The target was bacterial ribosome-binding factor A: MKSINLQRTESLLMELIPQALSNLDDERINSLPITGVNCKNGKYDAIVYFDGSDFDKDEIKAIISLLNRANGRIKSDVLASTSWYKCPNFTFVNDTSLEKSKHIEDLFAQIKKTKSSEE

The starting antibody Fv, numbered sequentially along each chain, was: VH: QVHLVQSGSELKKPGASVKVSCKASGYTSTFDYFKWVRQAPGQGLEWMGWIKKKNNNPAYAQGFTGRFVFSLDTSVDTAFLEISSLKTEDTGIYYCATGPKQQSQRQGSHSYNLYVWGRGTLVTVSS VL: QSVLTQPPSASGTPGQSVNISCSGSSSNPDILFWYWYQQLPGTAPKLLIYRGNKKESGVPDRFSGSKSDTSASLAISGLRSEDEADYYCATEPLDSNAELFGGGTKLTVL

Co-folded model of the target and the binder:
């Protein structure tokens, strides 16, 4: 079971990481959608999931390489927006589970559903 | 659709200055930068650098870090290229260009071009 | 430092297919965001292909792109006289924010 403090950290990083990305100059990554953050191994490491569904697997490798080159800048921007002593190391991963995560989509569909004219 | 309209051709003498404009119109919220590209007579395309709209921050290619200055007037979505101390080898066509923000410009249900170039501004430097 | 190599010229007859190659240095194998531009005589470059194989809006179906680790190819099927132009490949190398252009290929339609 994940602690409340780790859940709060994940939620804050979901807000701060896209902000930090938007400050980067590289158009290939500066608007990349972040779909999840997992601090499973505690506050020193965070897995950061992005939506790479518009990219093929070779393009995903390039995006991850660009994110890794920018990791220090991203961490510095995030840390500057917090009172934290230390920012977690970010490991960026393509979120292949978006198409497999039907439970969350089913819950939203049950609560409220709007059909487009494409039906 | 974004449209980029560049200023007219310029005839200059060596040592003068020139300022080329590039006005964006249409769906200007779909991009966040201007790129500049030079084409000398009979030559290929040469990337000069770019300037981001968000923080008006220019970046220059190697060889364009001196006499070339990029600027923006974001109130009218217009980019500028200023070349000082003109030399005859500065003669050429200067293009501005932009492309989509990755997230907001995904391929699919649109009928407009994602990558837009101006028509170019001919700058002729001769004695 | 990366260099994009294109043949300086290519030719074909109407109705044929042509391929224009573009290759990068093996020392930079991560050049993966490929672009192709058409420049008709006396006009600005026009984007045909982005990200190696995606067509810009309004580009005829006879144009297509393909890519591999360090190379890209522009294919033009059903060649027409109005396809006579200069064709440039381009990429954004991973080691810079710069855009790198090939030297261009002059396509002649005979």

All structures and outcomes here were predicted by computation, and none was measured.

Under VL N97P, the first change, predicted affinity for the target went down. Asn97, in CDR-L3, had only grazed target Asp25 and Asp26, yet the variant could not be placed reliably. Proline restricts the backbone and lacks an amide hydrogen, so it may have distorted the loop.

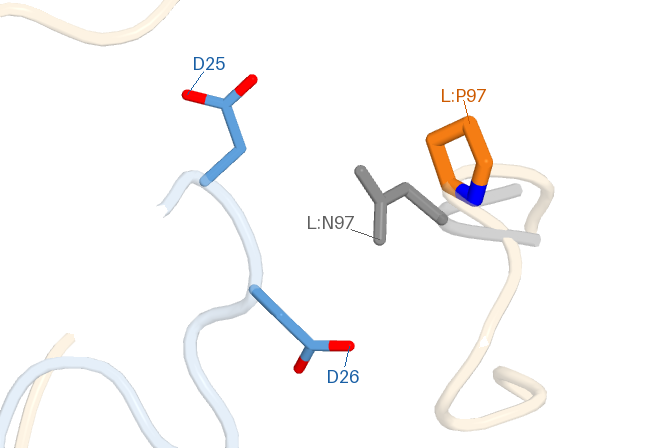
VL N97P beside target Asp25 and Asp26, with the old side chain gray, the new one orange and target residues blue. Only one of the repeated predictions is pictured each time, with dashes for its possible hydrogen bonds; the text follows the consensus of the predictions, so the two can differ.

VL R51L was predicted to be detrimental to binding. Arg51, in CDR-L2, had formed salt bridges with target Asp54 and Glu59, hydrogen-bonded to the Asp54 backbone and rested against Phe55. Leucine offers neither charge nor side-chain hydrogen bonds to this acidic patch, which probably explains why no dependable pose emerged.

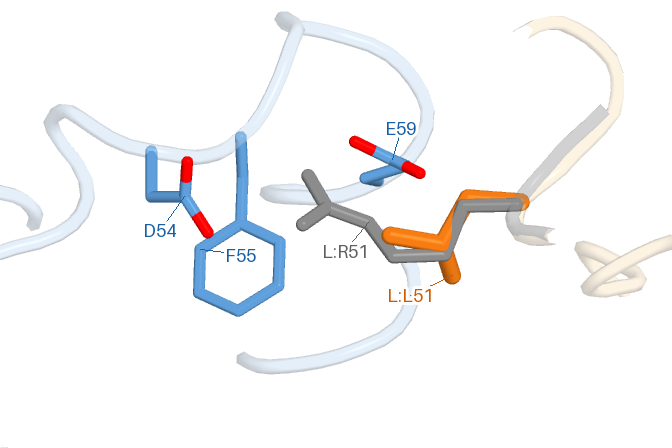
VL R51L with target Asp54, Phe55 and Glu59.

With VL P93D+D95L, the binder likely ranked below the running best. In CDR-L3, Pro93 had made a backbone hydrogen bond to target Arg28, while Asp95 had just brushed Arg69. The variant's placement was uncertain. Losing proline's rigidity may have loosened the loop, but the effects of the two changes could not be separated.

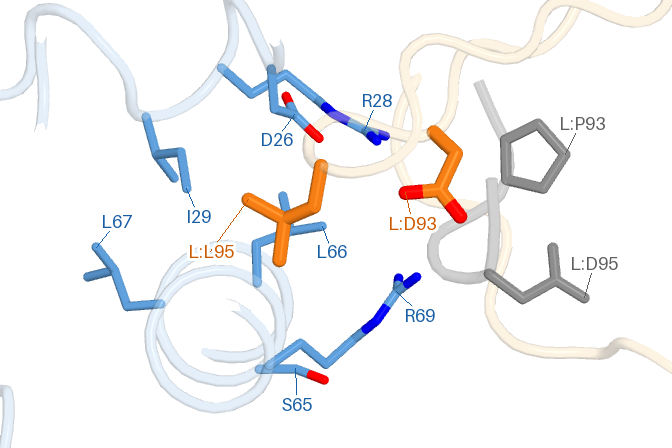
VL P93D+D95L near target Asp26, Arg28, Leu66 and Arg69.

For VL I31L+E92V, the predicted outcome was a gain of affinity, and this became the running best. Position 31, in CDR-L1, had no lasting target contact with either side chain. Glu92, in CDR-L3, had formed a salt bridge with target Arg28 but also lay near the like-charged Glu27. Valine kept the backbone hydrogen bond to Arg28 and packed against that residue.

The pose shifted, giving VH Lys52 a salt bridge with target Asp25 and bringing VH Tyr112 against Arg28 and Phe55. Relief of charge repulsion is a plausible reason for the gain, though neither change was tried alone.

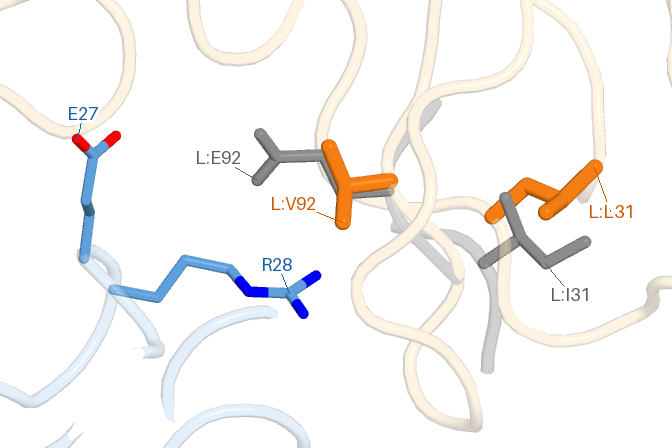
VL I31L+E92V with target Glu27 and Arg28.

After VL S96R, modelled binding remained comparable, and the change was not kept. Serine and arginine alike only skimmed target Arg28, so the added charge apparently had little to act on. VH Tyr112 lost its packing against target Phe55 at no evident cost.

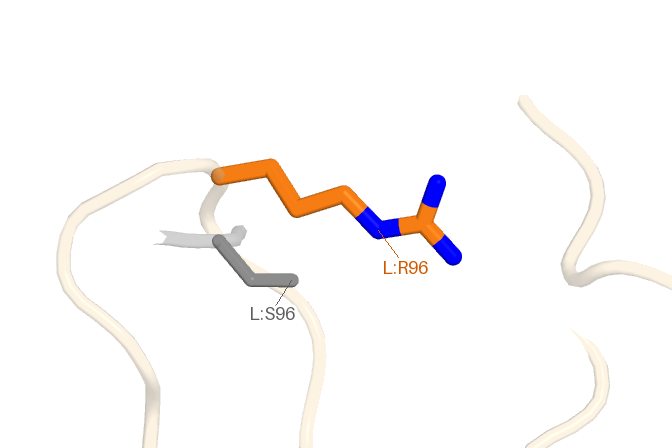
VL S96R, with no target residue near enough to draw.

Under VH K54R+Y112H and VL L94Y+D95S together, computed affinity fell. In CDR-H2, Arg54 traded lysine's hydrogen bond to target Asn23 for packing there, a hydrogen bond to the Leu24 backbone and a salt bridge with Asp25. In CDR-H3, His112 lost tyrosine's packing against target Glu27, Arg28 and Phe55.

VL Tyr94 lay against target Ser65 and Leu66, where leucine had covered Ala62 and Leu66, and it kept the backbone hydrogen bond to Arg69. VL position 95 stayed marginal. With the pose also shifting, no single change could be blamed.

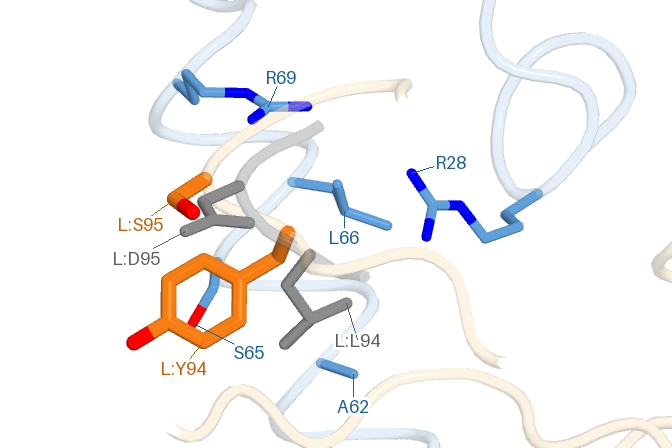
VL L94Y+D95S with target Arg28, Ala62, Ser65, Leu66 and Arg69.

Applied to the running best, VL V92G was predicted to harm binding. Glycine scarcely reached target Arg28, giving up valine's packing and backbone hydrogen bond. The pose moved, VH Tyr112 left target Arg28 and Phe55, and VL Leu94 left Ala62. Removing the acid at position 92 thus seemed insufficient: a compact nonpolar side chain probably also supported the loop against Arg28.

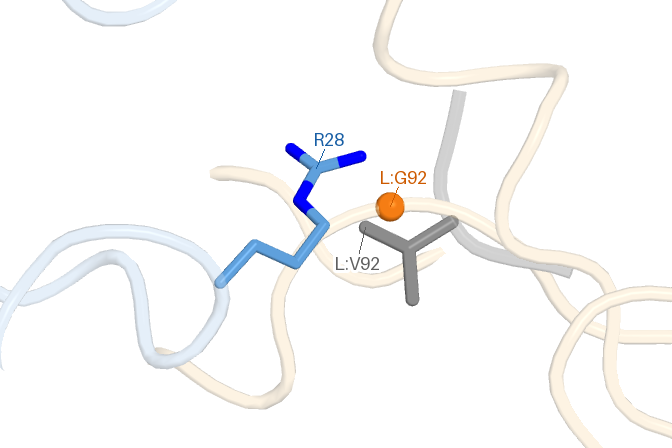
VL V92G beside target Arg28.

With VH K52N, the binder likely ranked above the running best, which it replaced. This CDR-H2 change gave up a salt bridge with target Asp25 for only a faint contact. Nearby, VH Lys54 moved its hydrogen bond from target Asn23 to the Ser22 backbone. These contacts do not readily explain the gain, but they suggest that the salt bridge was dispensable.

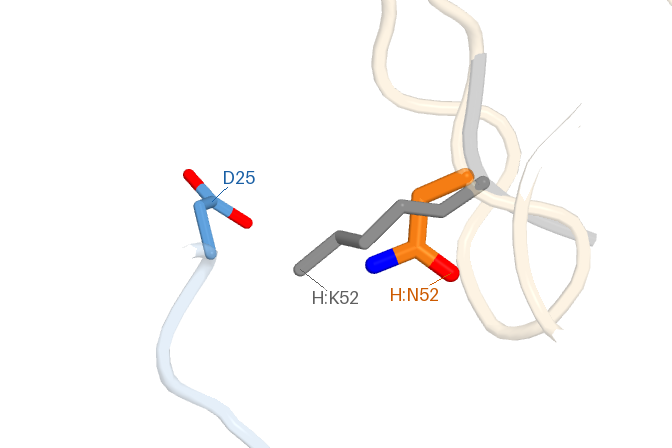
VH K52N beside target Asp25.

VL S96T brought no predicted change in affinity and was set aside. Ser96 by now made a backbone hydrogen bond to target Arg28, and threonine preserved it. As with arginine earlier, the side chain appeared to matter little.

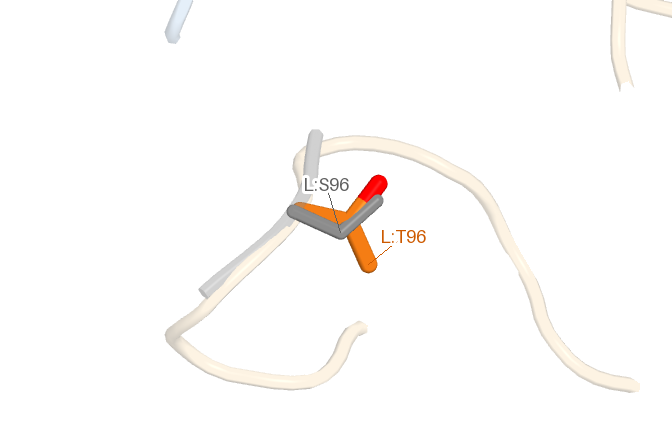
VL S96T, with no target residue within drawing range.

After VH D32S+Y33F+Y112G and VL N97T together, predicted binding improved, and all four were carried forward. In CDR-H1, position 32 had no stable target contact before or after. Phe33 lost tyrosine's hydrogen bond to the target Leu24 backbone, but packed against Asp25 as well as Glu27. Gly112 gave up packing against target Glu27 and Arg28.

VL Thr97 rested on target Asp26, replacing asparagine's hydrogen bond to the Asp25 backbone, and VH Lys54 lost its bond to the Ser22 backbone. Removing an acid from a binder facing an acidic loop may have helped, although no change was isolated. The aromatic ring at VH 112 was evidently not essential.

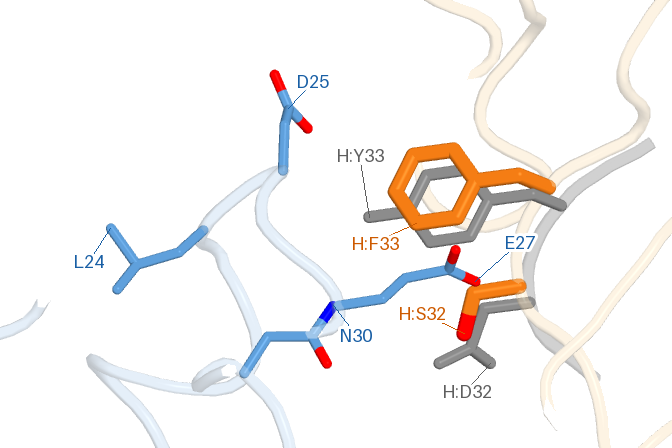
VH D32S+Y33F with target Leu24, Asp25, Glu27 and Asn30.

Under VH K101R, expected affinity dropped. Neither side chain held a contact with the target from this CDR-H3 position, but the pose shifted. The contacts leave the loss unexplained, and any effect was presumably indirect.

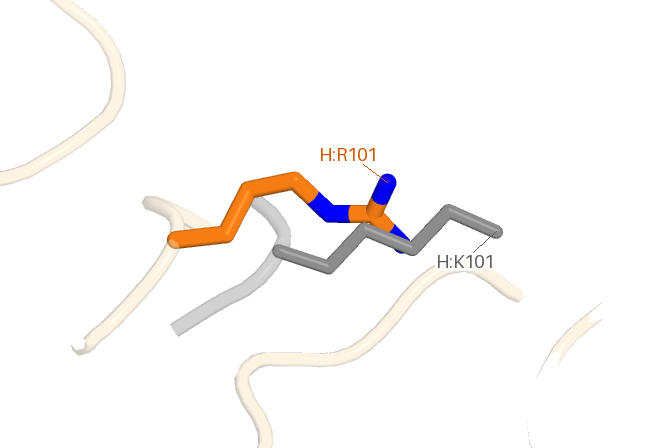
VH K101R, with no target residue close enough to show.

VH G108Y with VL L94P was predicted to weaken binding. Gly108, in CDR-H3, had hardly met target Asp54, whereas tyrosine hydrogen-bonded to the Arg28 backbone and packed against Ser31, Pro33 and Phe55. VL Pro94, however, lost leucine's packing on target Ala62 and Leu66 and its backbone hydrogen bond to Arg69, leaving only glancing contacts. That loss may have outweighed the tyrosine's additions, but neither change was tested separately.

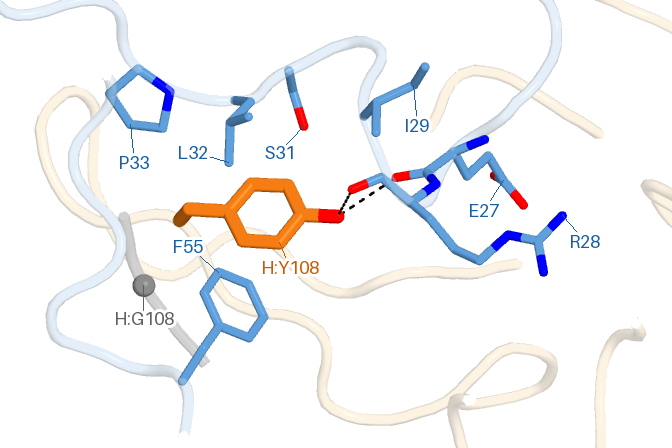
VH G108Y among target Glu27, Arg28, Ser31, Pro33 and Phe55.

With VH S109T, the binder likely fell below the running best. Serine's slight touch on target Asp54 disappeared and the pose moved. So small a contact hardly accounts for the result, though a branched side chain could have altered the shape of CDR-H3.

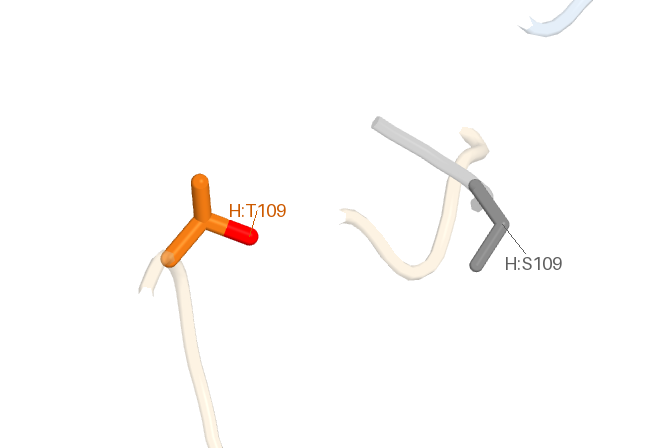
VH S109T, with no target residue near enough to appear.

For VH K54S+Q105V with VL F33D+K54L, the prediction was a large loss of affinity. VH Lys54 had hydrogen-bonded to target Ser22 and Asn23, and VL Phe33, in CDR-L1, had packed against Arg28 and Ala62. VL Lys54 had only grazed target Asp54, and VH Gln105 had no persistent contact. No reliable pose was found. Removing two lysines and replacing an aromatic ring with an acid plausibly suited this acidic surface poorly, though the individual effects are unknown.

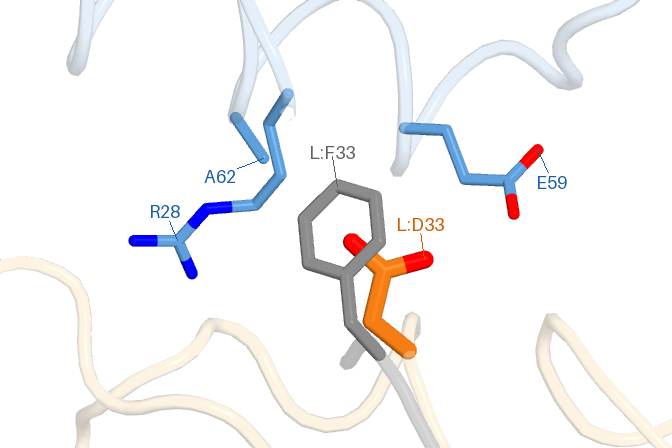
VL F33D with target Arg28, Glu59 and Ala62.

After VL P93F+D95P+S96D+T97V, modelled binding deteriorated sharply. Pro93 and Ser96 had made backbone hydrogen bonds to target Arg28, Thr97 had packed against Asp26, and Asp95 had lightly touched Arg69. The variant could not be positioned with confidence. Moving a proline within CDR-L3 may have reshaped the backbone that held Arg28, and the new acid at 96 may also have been unfavorable near target Asp25 and Asp26.

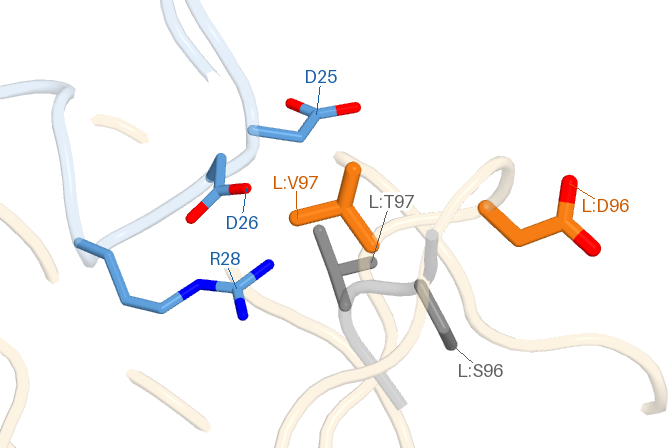
VL S96D+T97V with target Asp25, Asp26 and Arg28.

The best design overall came from the tenth round and carried VH D32S+Y33F+K52N+Y112G and VL I31L+E92V+N97T. It was predicted to bind far better than the start, with moderate confidence in its interface.

Its sequence was: VH: QVHLVQSGSELKKPGASVKVSCKASGYTSTFSFFKWVRQAPGQGLEWMGWINKKNNNPAYAQGFTGRFVFSLDTSVDTAFLEISSLKTEDTGIYYCATGPKQQSQRQGSHSGNLYVWGRGTLVTVSS VL: QSVLTQPPSASGTPGQSVNISCSGSSSNPDLLFWYWYQQLPGTAPKLLIYRGNKKESGVPDRFSGSKSDTSASLAISGLRSEDEADYYCATVPLDSTAELFGGGTKLTVL

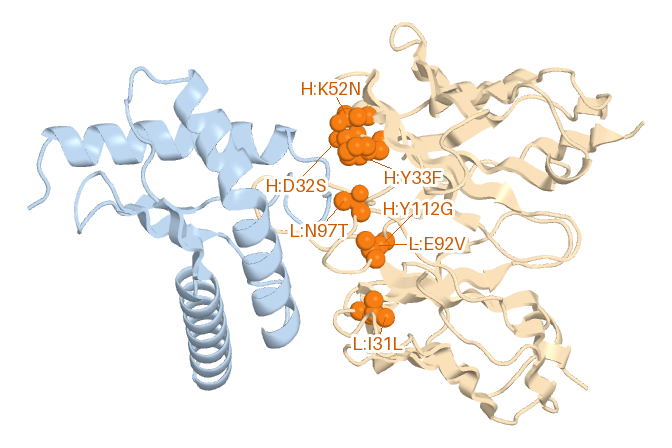
The final complex, with the target pale blue, the binder pale orange and side chains that differ from the start as orange spheres.

Overall, the predictions favored positive charge facing the target's acidic patches. VL Arg51 paired with Asp54 and Glu59, VL framework Lys67 with Asp56 and Glu59, and VH Lys35 with Glu27, although only Arg51 was tested. Target Asp25 was met by aromatic packing from VH Phe33 and Trp50 and, in the final model, a hydrogen bond from neutral VH Asn52. VH Lys54 donated hydrogen bonds to target Ser22 and Asn23.

Around target Arg28, the predictions favored aromatic VL Phe33, compact nonpolar VL Val92, and a CDR-L3 backbone able to hydrogen-bond through positions 92, 93 and 96. VL Leu94 supplied aliphatic packing on target Ala62 and Leu66, while VL 96 tolerated serine, threonine or arginine. The models argued against an acid or glycine at VL 92, losing the charge at VL 51, and adding or removing prolines in CDR-L3. Even conservative changes at VH 101 and 109 were disfavored, despite little direct contact with the target.